The target is small nuclear ribonucleoprotein Sm D2.

Target sequence: MSLLNKPKSEMTPEELQKREKEEFNMGPLSVLTQSVKNNTQVLINCRNNKKLLGRVKAFDRHCNMVLENVKEMWTEVPKSGKGKKKSKPVNKDRYISKMFLRGDSVIVVLRNPLIAGK

Starting binder: SARRARALMLLATLLEFLKFYIEMAEIERSSAQLEEYMEYRRQIAAYGEELMKDVDDQELIREFRDALEEFDRAVRAKQ

In silico complex, binder last:
Amino acid sequence: MSLLNKPKSEMTPEELQKREKEEFNMGPLSVLTQSVKNNTQVLINCRNNKKLLGRVKAFDRHCNMVLENVKEMWTEVPKSGKGKKKSKPVNKDRYISKMFLRGDSVIVVLRNPLIAGK
Amino acid sequence: SARRARALMLLATLLEFLKFYIEMAEIERSSAQLEEYMEYRRQIAAYGEELMKDVDDQELIREFRDALEEFDRAVRAKQ
Repeated sequence: MSLLNKPKSEMTPEELQKREKEEFNMGPLSVLTQSVKNNTQVLINCRNNKKLLGRVKAFDRHCNMVLENVKEMWTEVPKSGKGKKKSKPVNKDRYISKMFLRGDSVIVVLRNPLIAGK
Repeated sequence: SARRARALMLLATLLEFLKFYIEMAEIERSSAQLEEYMEYRRQIAAYGEELMKDVDDQELIREFRDALEEFDRAVRAKQ
């Protein structure tokens, strides 16, 4: 039986430690665990319409993370004045050597499958 | 089956990476950086073809192949 179904207030210290391991290895956090372990890139879609391609240095159970060598990409619609004039979206990017990302900004995390296969 | 489910997930993941590289190729000005993206496109295509042997989602396959062509168009527009 998984400790993920048991309230933390009812756990011994040993059960809390085991639950943390299950959380990081079996749940949605496993993508981040593998990225840190194998130094693989992740692609992250964020709620503010930004995409991040980078390497995870550290993370916690809430998906807060420290990223390195980040290419950040987003799309802007240039202002063309007043009214409903059509404007073509423009892709923008920047490089960030190291950044902190709040977990509540994360929609999805995808690990780059080109490395190590499977 | 588990093998088909895994192949479907991986192909969909490759498609998301490919979409990212299409967007980067459209704005990239460095020839060295663009060549790096072209190498990733080659690797993505090779792995995607292998995965397609186990994928029965024809819409996903079509999207993936269309994205490869879109990448190539973005690169040609730079040349």

Every structure here is a prediction, and every effect on binding is computed from those structures rather than measured.

## Mutant 1: E23→D

E23, on the binder's first helix, forms a salt bridge with target K51, rests against M73 and makes a backbone hydrogen bond to N91. Shortening it to aspartate leaves predicted binding essentially unchanged. D23 keeps the M73 and N91 contacts but loses the salt bridge, which suggests that this charge pair adds little. The starting design remains the baseline, the best version so far.

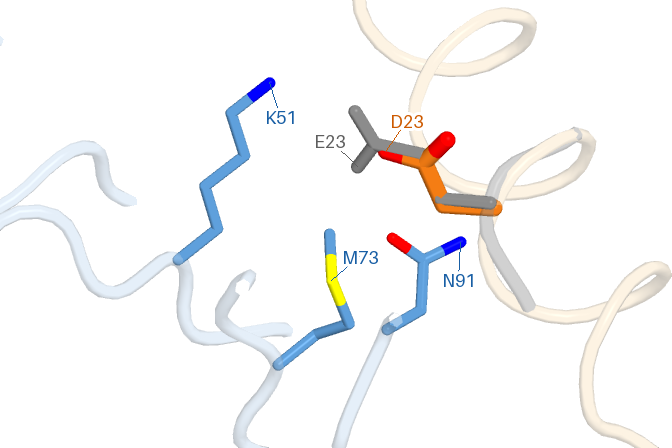
E23→D, with the old side chain in gray, the new one in orange, and target K51, M73 and N91 in blue. Only one of the repeated predictions is pictured each time, with dashes for its possible hydrogen bonds; the description keeps to bonds found in a majority of the models.

## Mutant 2: E23→D and Y40→E

The same substitution is now paired with Y40→E on the second helix, where the tyrosine has no consistent target contact. Predicted binding is greatly improved, and both substitutions enter the baseline.

E40 only grazes target N112 and L114. Elsewhere, binder L10 meets target P113, binder I44 leaves target L114, and binder E28 approaches the similarly charged target D93. Since E23→D alone is neutral, the gain seems to need Y40→E, by itself or in combination. Removing the bulky ring may help, but the contacts offer no clear explanation.

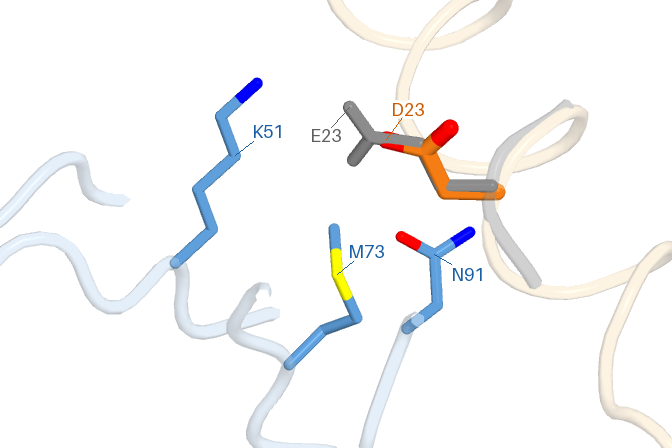
The E23→D substitution of this pair, beside target K51, M73 and N91.

## Mutant 3: Q43→K

Q43, on the binder's second helix, lies against target L114. With lysine here, the design is expected to be a stronger binder, and it becomes the baseline. K43 touches the same leucine. Lysine's long hydrocarbon stem may suit that nonpolar neighbor, though no new contact accounts for the gain.

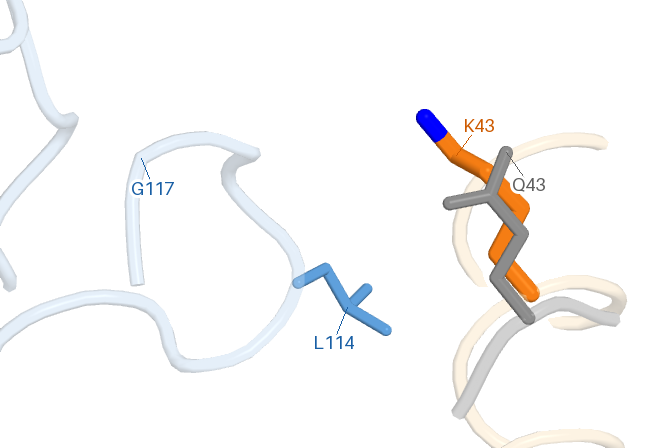
Q43→K near target L114 and G117.

## Mutant 4: F20→I

The ring of F20, on the binder's first helix, nestles among target L43, K51, L53 and M73. The isoleucine mutant is far less likely to bind, by the model, and cannot be placed reliably on the target. Isoleucine is also hydrophobic, so the likely problem is shape: a shorter, branched chain cannot cover the same surface.

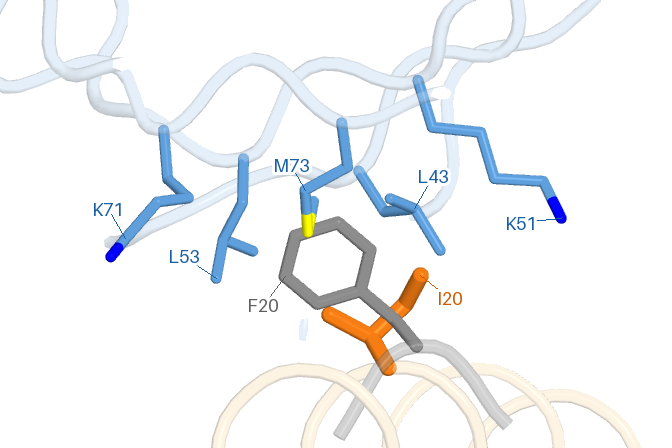
F20→I among target L43, K51, L53, K71 and M73.

## Mutant 5: Q33→E

Binder Q33, in the second helix, just brushes target K71. Glutamate improves predicted binding and is carried forward. E33 has no lasting target contact itself, but binder R29 now forms a salt bridge with target D93, and binder E28 no longer sits close to that aspartate. The benefit is probably indirect, with attraction replacing repulsion nearby.

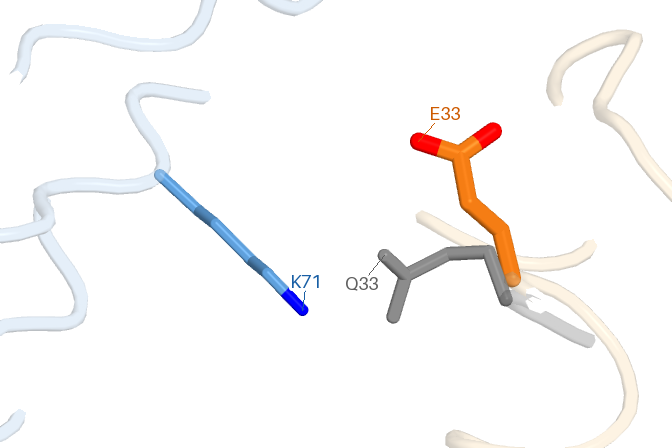
Q33→E shown with target K71.

## Mutant 6: R29→Y

This substitution puts tyrosine in place of the binder's loop arginine that pairs with target D93. Predicted binding is reduced, so R29 stays. Y29 finds no regular partner on the target, and the lost charge pair is the likely cost.

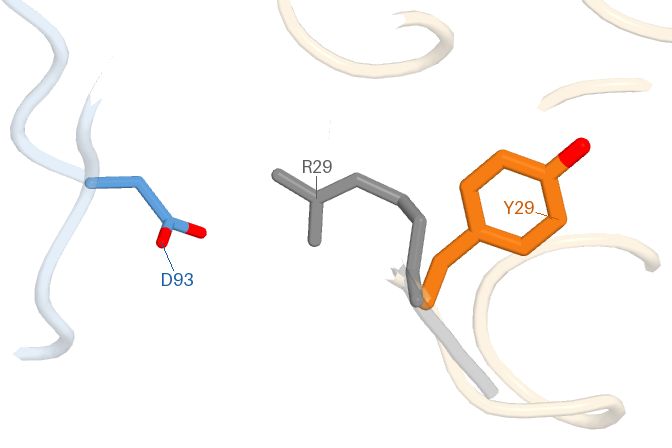
R29→Y shown with target D93.

## Mutant 7: D23→S

In the baseline, D23 touches target M73 and makes a backbone hydrogen bond to N91. Serine makes no appreciable difference to predicted binding and is not adopted. S23 preserves both interactions, so a negative charge appears unnecessary here.

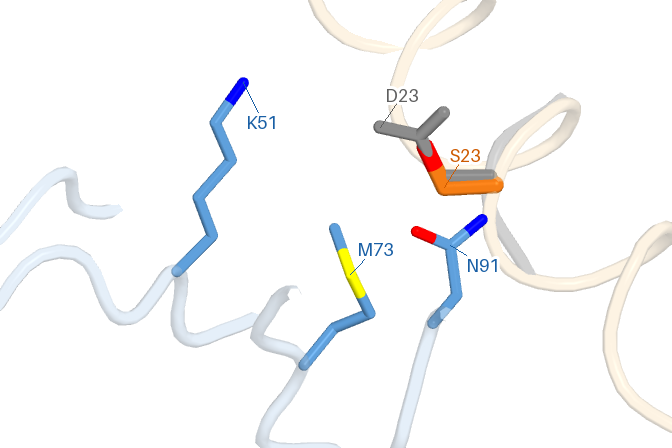
D23→S beside target K51, M73 and N91.

## Mutant 8: E40→R

Binder E40 has only a glancing contact with target L114, and arginine reverses its charge. The mutant is about as likely to bind, by the model, and the baseline keeps E40. R40 makes no sustained target contact. Because either charge serves, the earlier gain probably owes more to losing tyrosine than to adding glutamate.

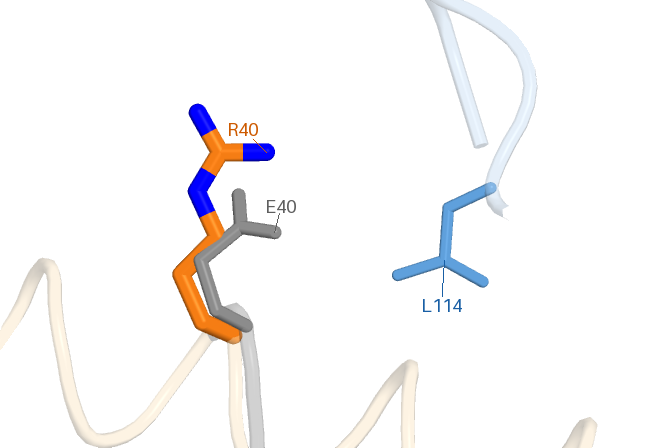
E40→R shown with target L114.

## Mutant 9: F17→L and Y37→W

F17, on the binder's first helix, spans target L43, L53 and the stretch from L110 to P113. Y37, on the second, lightly touches target K71. With leucine and tryptophan in their places, the design is expected to be a much weaker binder, and neither is kept.

L17 reaches only target L43 and N112, binder T13 loses target P113, and W37 skims K71 as before. The shrunken footprint at position 17 is the likelier cause, although this mutant cannot separate the substitutions.

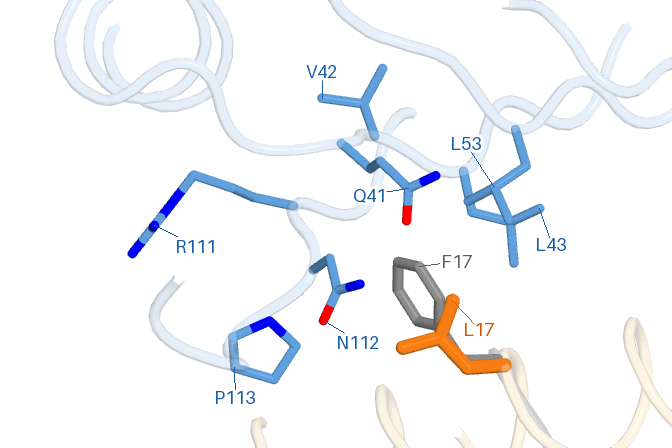
F17→L with target residues including L43, L53, N112 and P113.

## Mutant 10: F17→N

Here binder F17 changes alone, putting asparagine where the ring meets target L43, L53 and L110 through P113. Predicted binding falls sharply, and no trustworthy bound arrangement emerges. A small polar amide presumably cannot fill this largely nonpolar site, and burying it would cost hydrogen bonds to water.

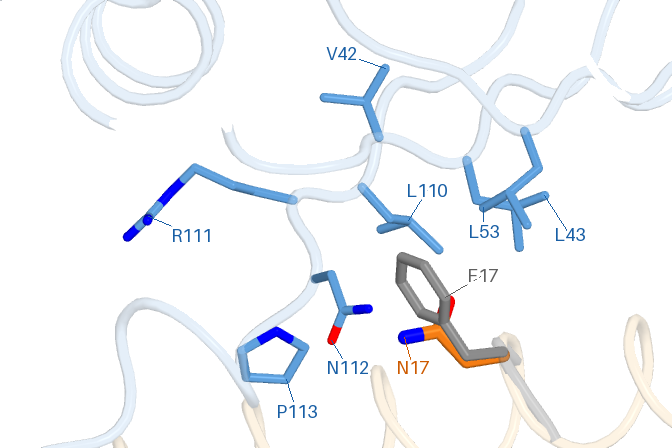
F17→N overlaid on the baseline pose, with target residues including L43, L53, L110 and P113.

## Mutant 11: L10→R and F20→Y

Both positions lie on the binder's first helix, L10 against target P113 and F20 among target L43, K51, L53 and M73. Together, arginine and tyrosine leave predicted binding about level, and the baseline stands.

R10 still touches P113. Y20 retains L43, K51 and L53, gives up M73, and hydrogen bonds to the backbone of target K71. Keeping an aromatic ring probably preserves the fit, though the substitutions could also offset each other.

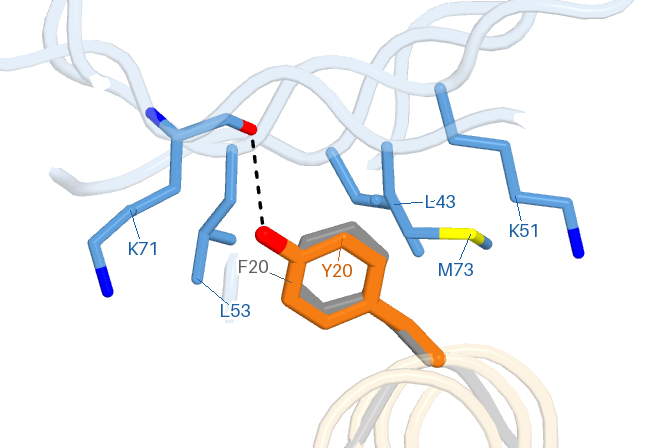
F20→Y among target L43, K51, L53, K71 and M73.

## Mutant 12: L14→I

Binder L14, in the first helix, sits against target P113 and L114. Its isomer isoleucine is expected to bind about equally well and is not carried forward. I14 holds only P113, while binder T13 and F17 lose that proline and binder K43 loses target L114. A substantial hydrophobic side chain may be enough here, though it is unclear why those losses cost so little.

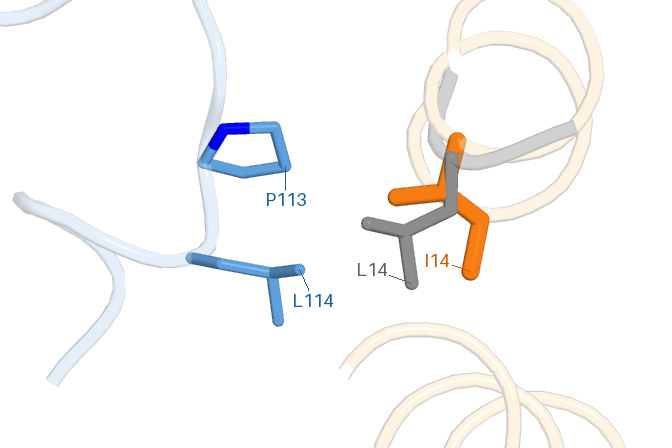
L14→I beside target P113 and L114.

## Mutant 13: F20→E

Glutamate replaces the binder ring that lies among target L43, K51, L53 and M73. Predicted binding is greatly reduced, with no dependable placement on the target. Even with K51 nearby, putting a charge against leucines and methionine is probably costly, on top of losing the ring.

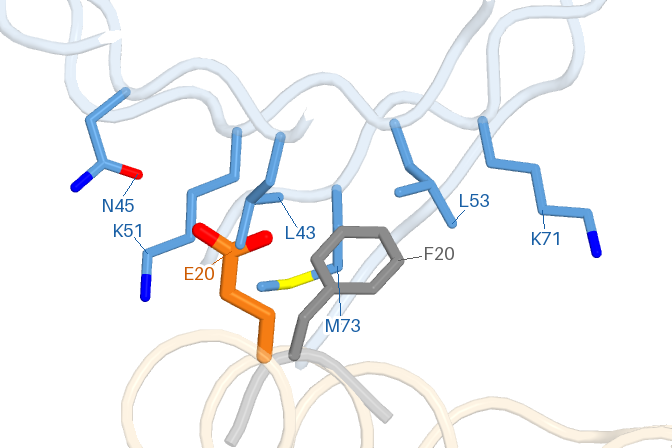
F20→E overlaid on the baseline pose, with target residues including L43, K51, L53 and M73.

## Mutant 14: L10→K

Binder L10, which leans on target P113, now changes alone to lysine. Predicted binding holds steady, and leucine stays. K10 keeps the proline contact, and binder F17 additionally reaches target V42. As with arginine, the side chain's hydrocarbon portion seems able to stand in for leucine.

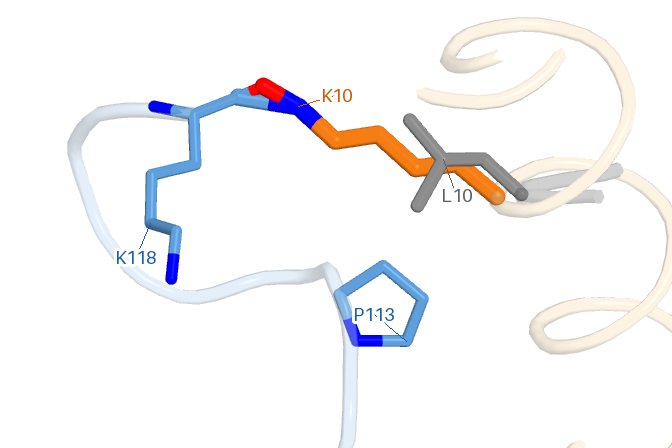
L10→K near target P113 and K118.

## Mutant 15: D23→T

Threonine replaces binder D23, which contacts target M73 and has a backbone hydrogen bond to N91. The result is less likely to bind, by the model, and is set aside. T23 touches both residues but lacks the hydrogen bond that glutamate, aspartate and serine all maintain. Branching close to the backbone may disturb that bond's geometry.

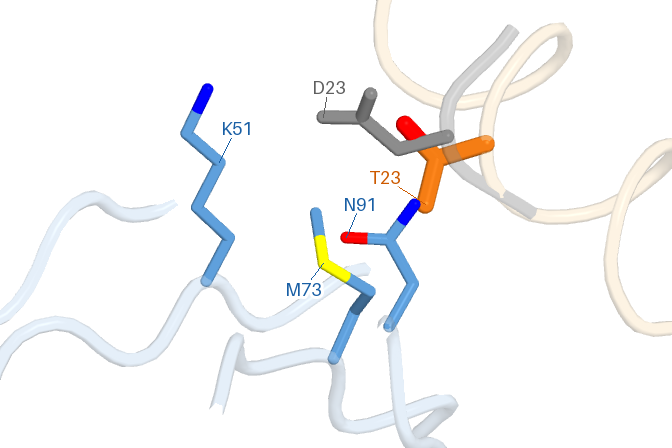
D23→T beside target K51, M73 and N91.

## Mutant 16: E36→Y

E36, on the binder's second helix, forms a salt bridge with target K71. Tyrosine is expected to make a far weaker binder, so E36 remains.

Y36 instead hydrogen bonds to the backbone of target P113 and touches L114 and G117, while binder Y21 loses target L53. Such different partners suggest a shifted binding arrangement, whose new contacts do not repay the lost salt bridge and packing.

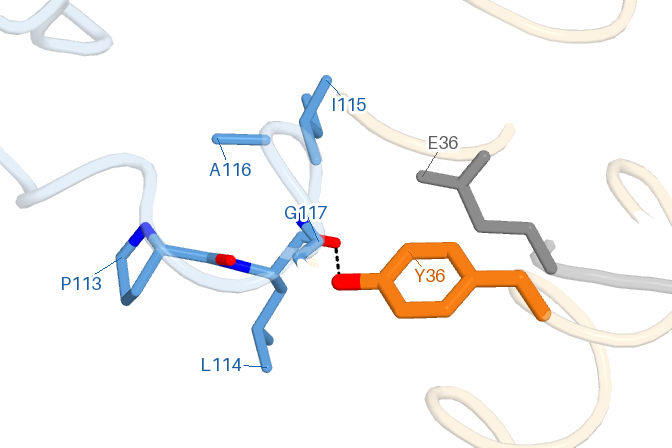
E36→Y with the old binder overlaid on the new pose, beside target P113 through G117.

## Mutant 17: A77→E

A77, on the binder's third helix, has no persistent contact with the target. Predicted binding is unchanged with glutamate, and so is the baseline. E77 also stays clear of the target, which probably explains the tolerance.

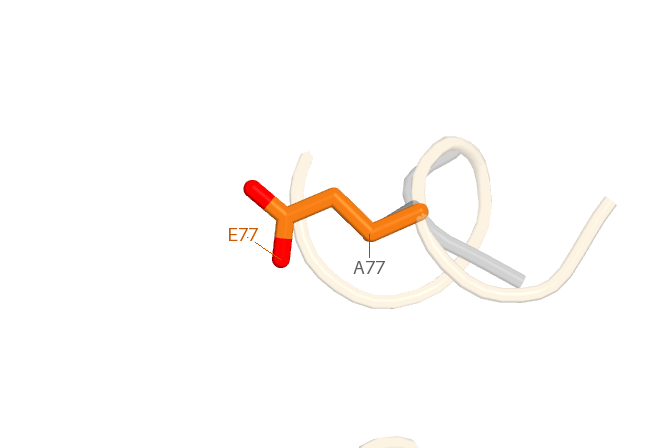
A77→E, with no target residue close enough to draw.

## Mutant 18: L14→G

Glycine removes the binder side chain that rests on target P113 and L114. By the model, this mutant is much less likely to bind, and its position on the target is uncertain. Unlike isoleucine, glycine offers no hydrophobic bulk, and its flexibility may also loosen the first helix.

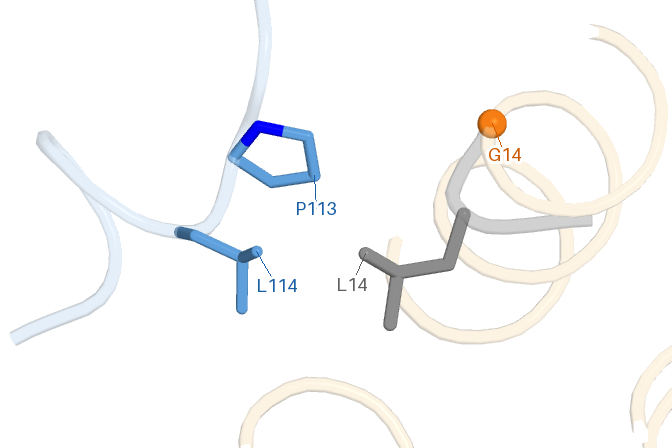
L14→G overlaid on the baseline pose, with target P113 and L114.

## Mutant 19: E26→Q

E26, at the end of the binder's first helix, hydrogen bonds to target N91. Glutamine leaves predicted binding much the same and is not adopted. Q26 bonds to the same asparagine, suggesting that a polar group suffices without a charge.

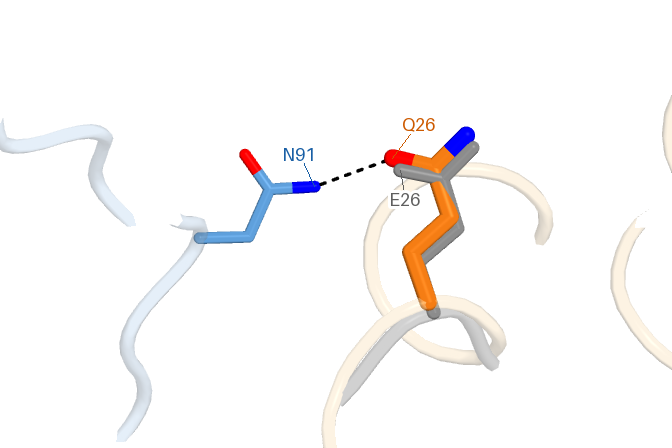
E26→Q beside target N91.

## The resulting design

The best design overall is mutant 5, which carries E23→D, Q33→E, Y40→E and Q43→K. Its interface is modelled with confidence, and its predicted binding is greatly improved over the start.

Final binder: SARRARALMLLATLLEFLKFYIDMAEIERSSAELEEYMEERRKIAAYGEELMKDVDDQELIREFRDALEEFDRAVRAKQ

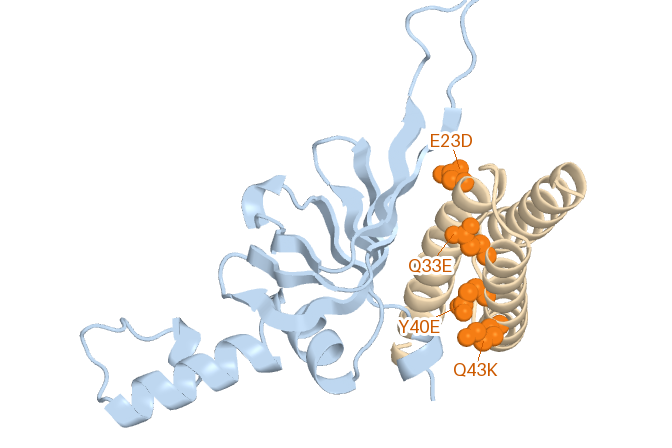
The final complex, with the target in pale blue, the binder in pale orange, and side chains that differ from the start as orange spheres.

## What Sm D2 wants from a binder

The predictions favor a first helix with large hydrophobic side chains facing the target's strands. Binder F17 covers target L43, L53 and L110 through P113, while an aromatic ring at position 20 meets L43, K51 and L53. Position 14 needs bulk, such as leucine or isoleucine, against target P113. Binder Y21, M24, I27 and Y47 extend the contact surface but remain untested.

Around this core, the predictions favor complementary charges, with binder R29 against target D93 and binder E36 against target K71. They also prefer glutamate at binder position 33, lysine at 43, and either glutamate or arginine over tyrosine at 40. At positions 23 and 26, hydrogen bonding to target N91 seems to matter more than charge, and positions 10 and 77 tolerate charged replacements.

The changes to avoid, by the model, are smaller or charged replacements for the rings at 17 and 20, glycine at 14, threonine at 23, and tyrosine in place of the salt-bridging residues at 29 and 36.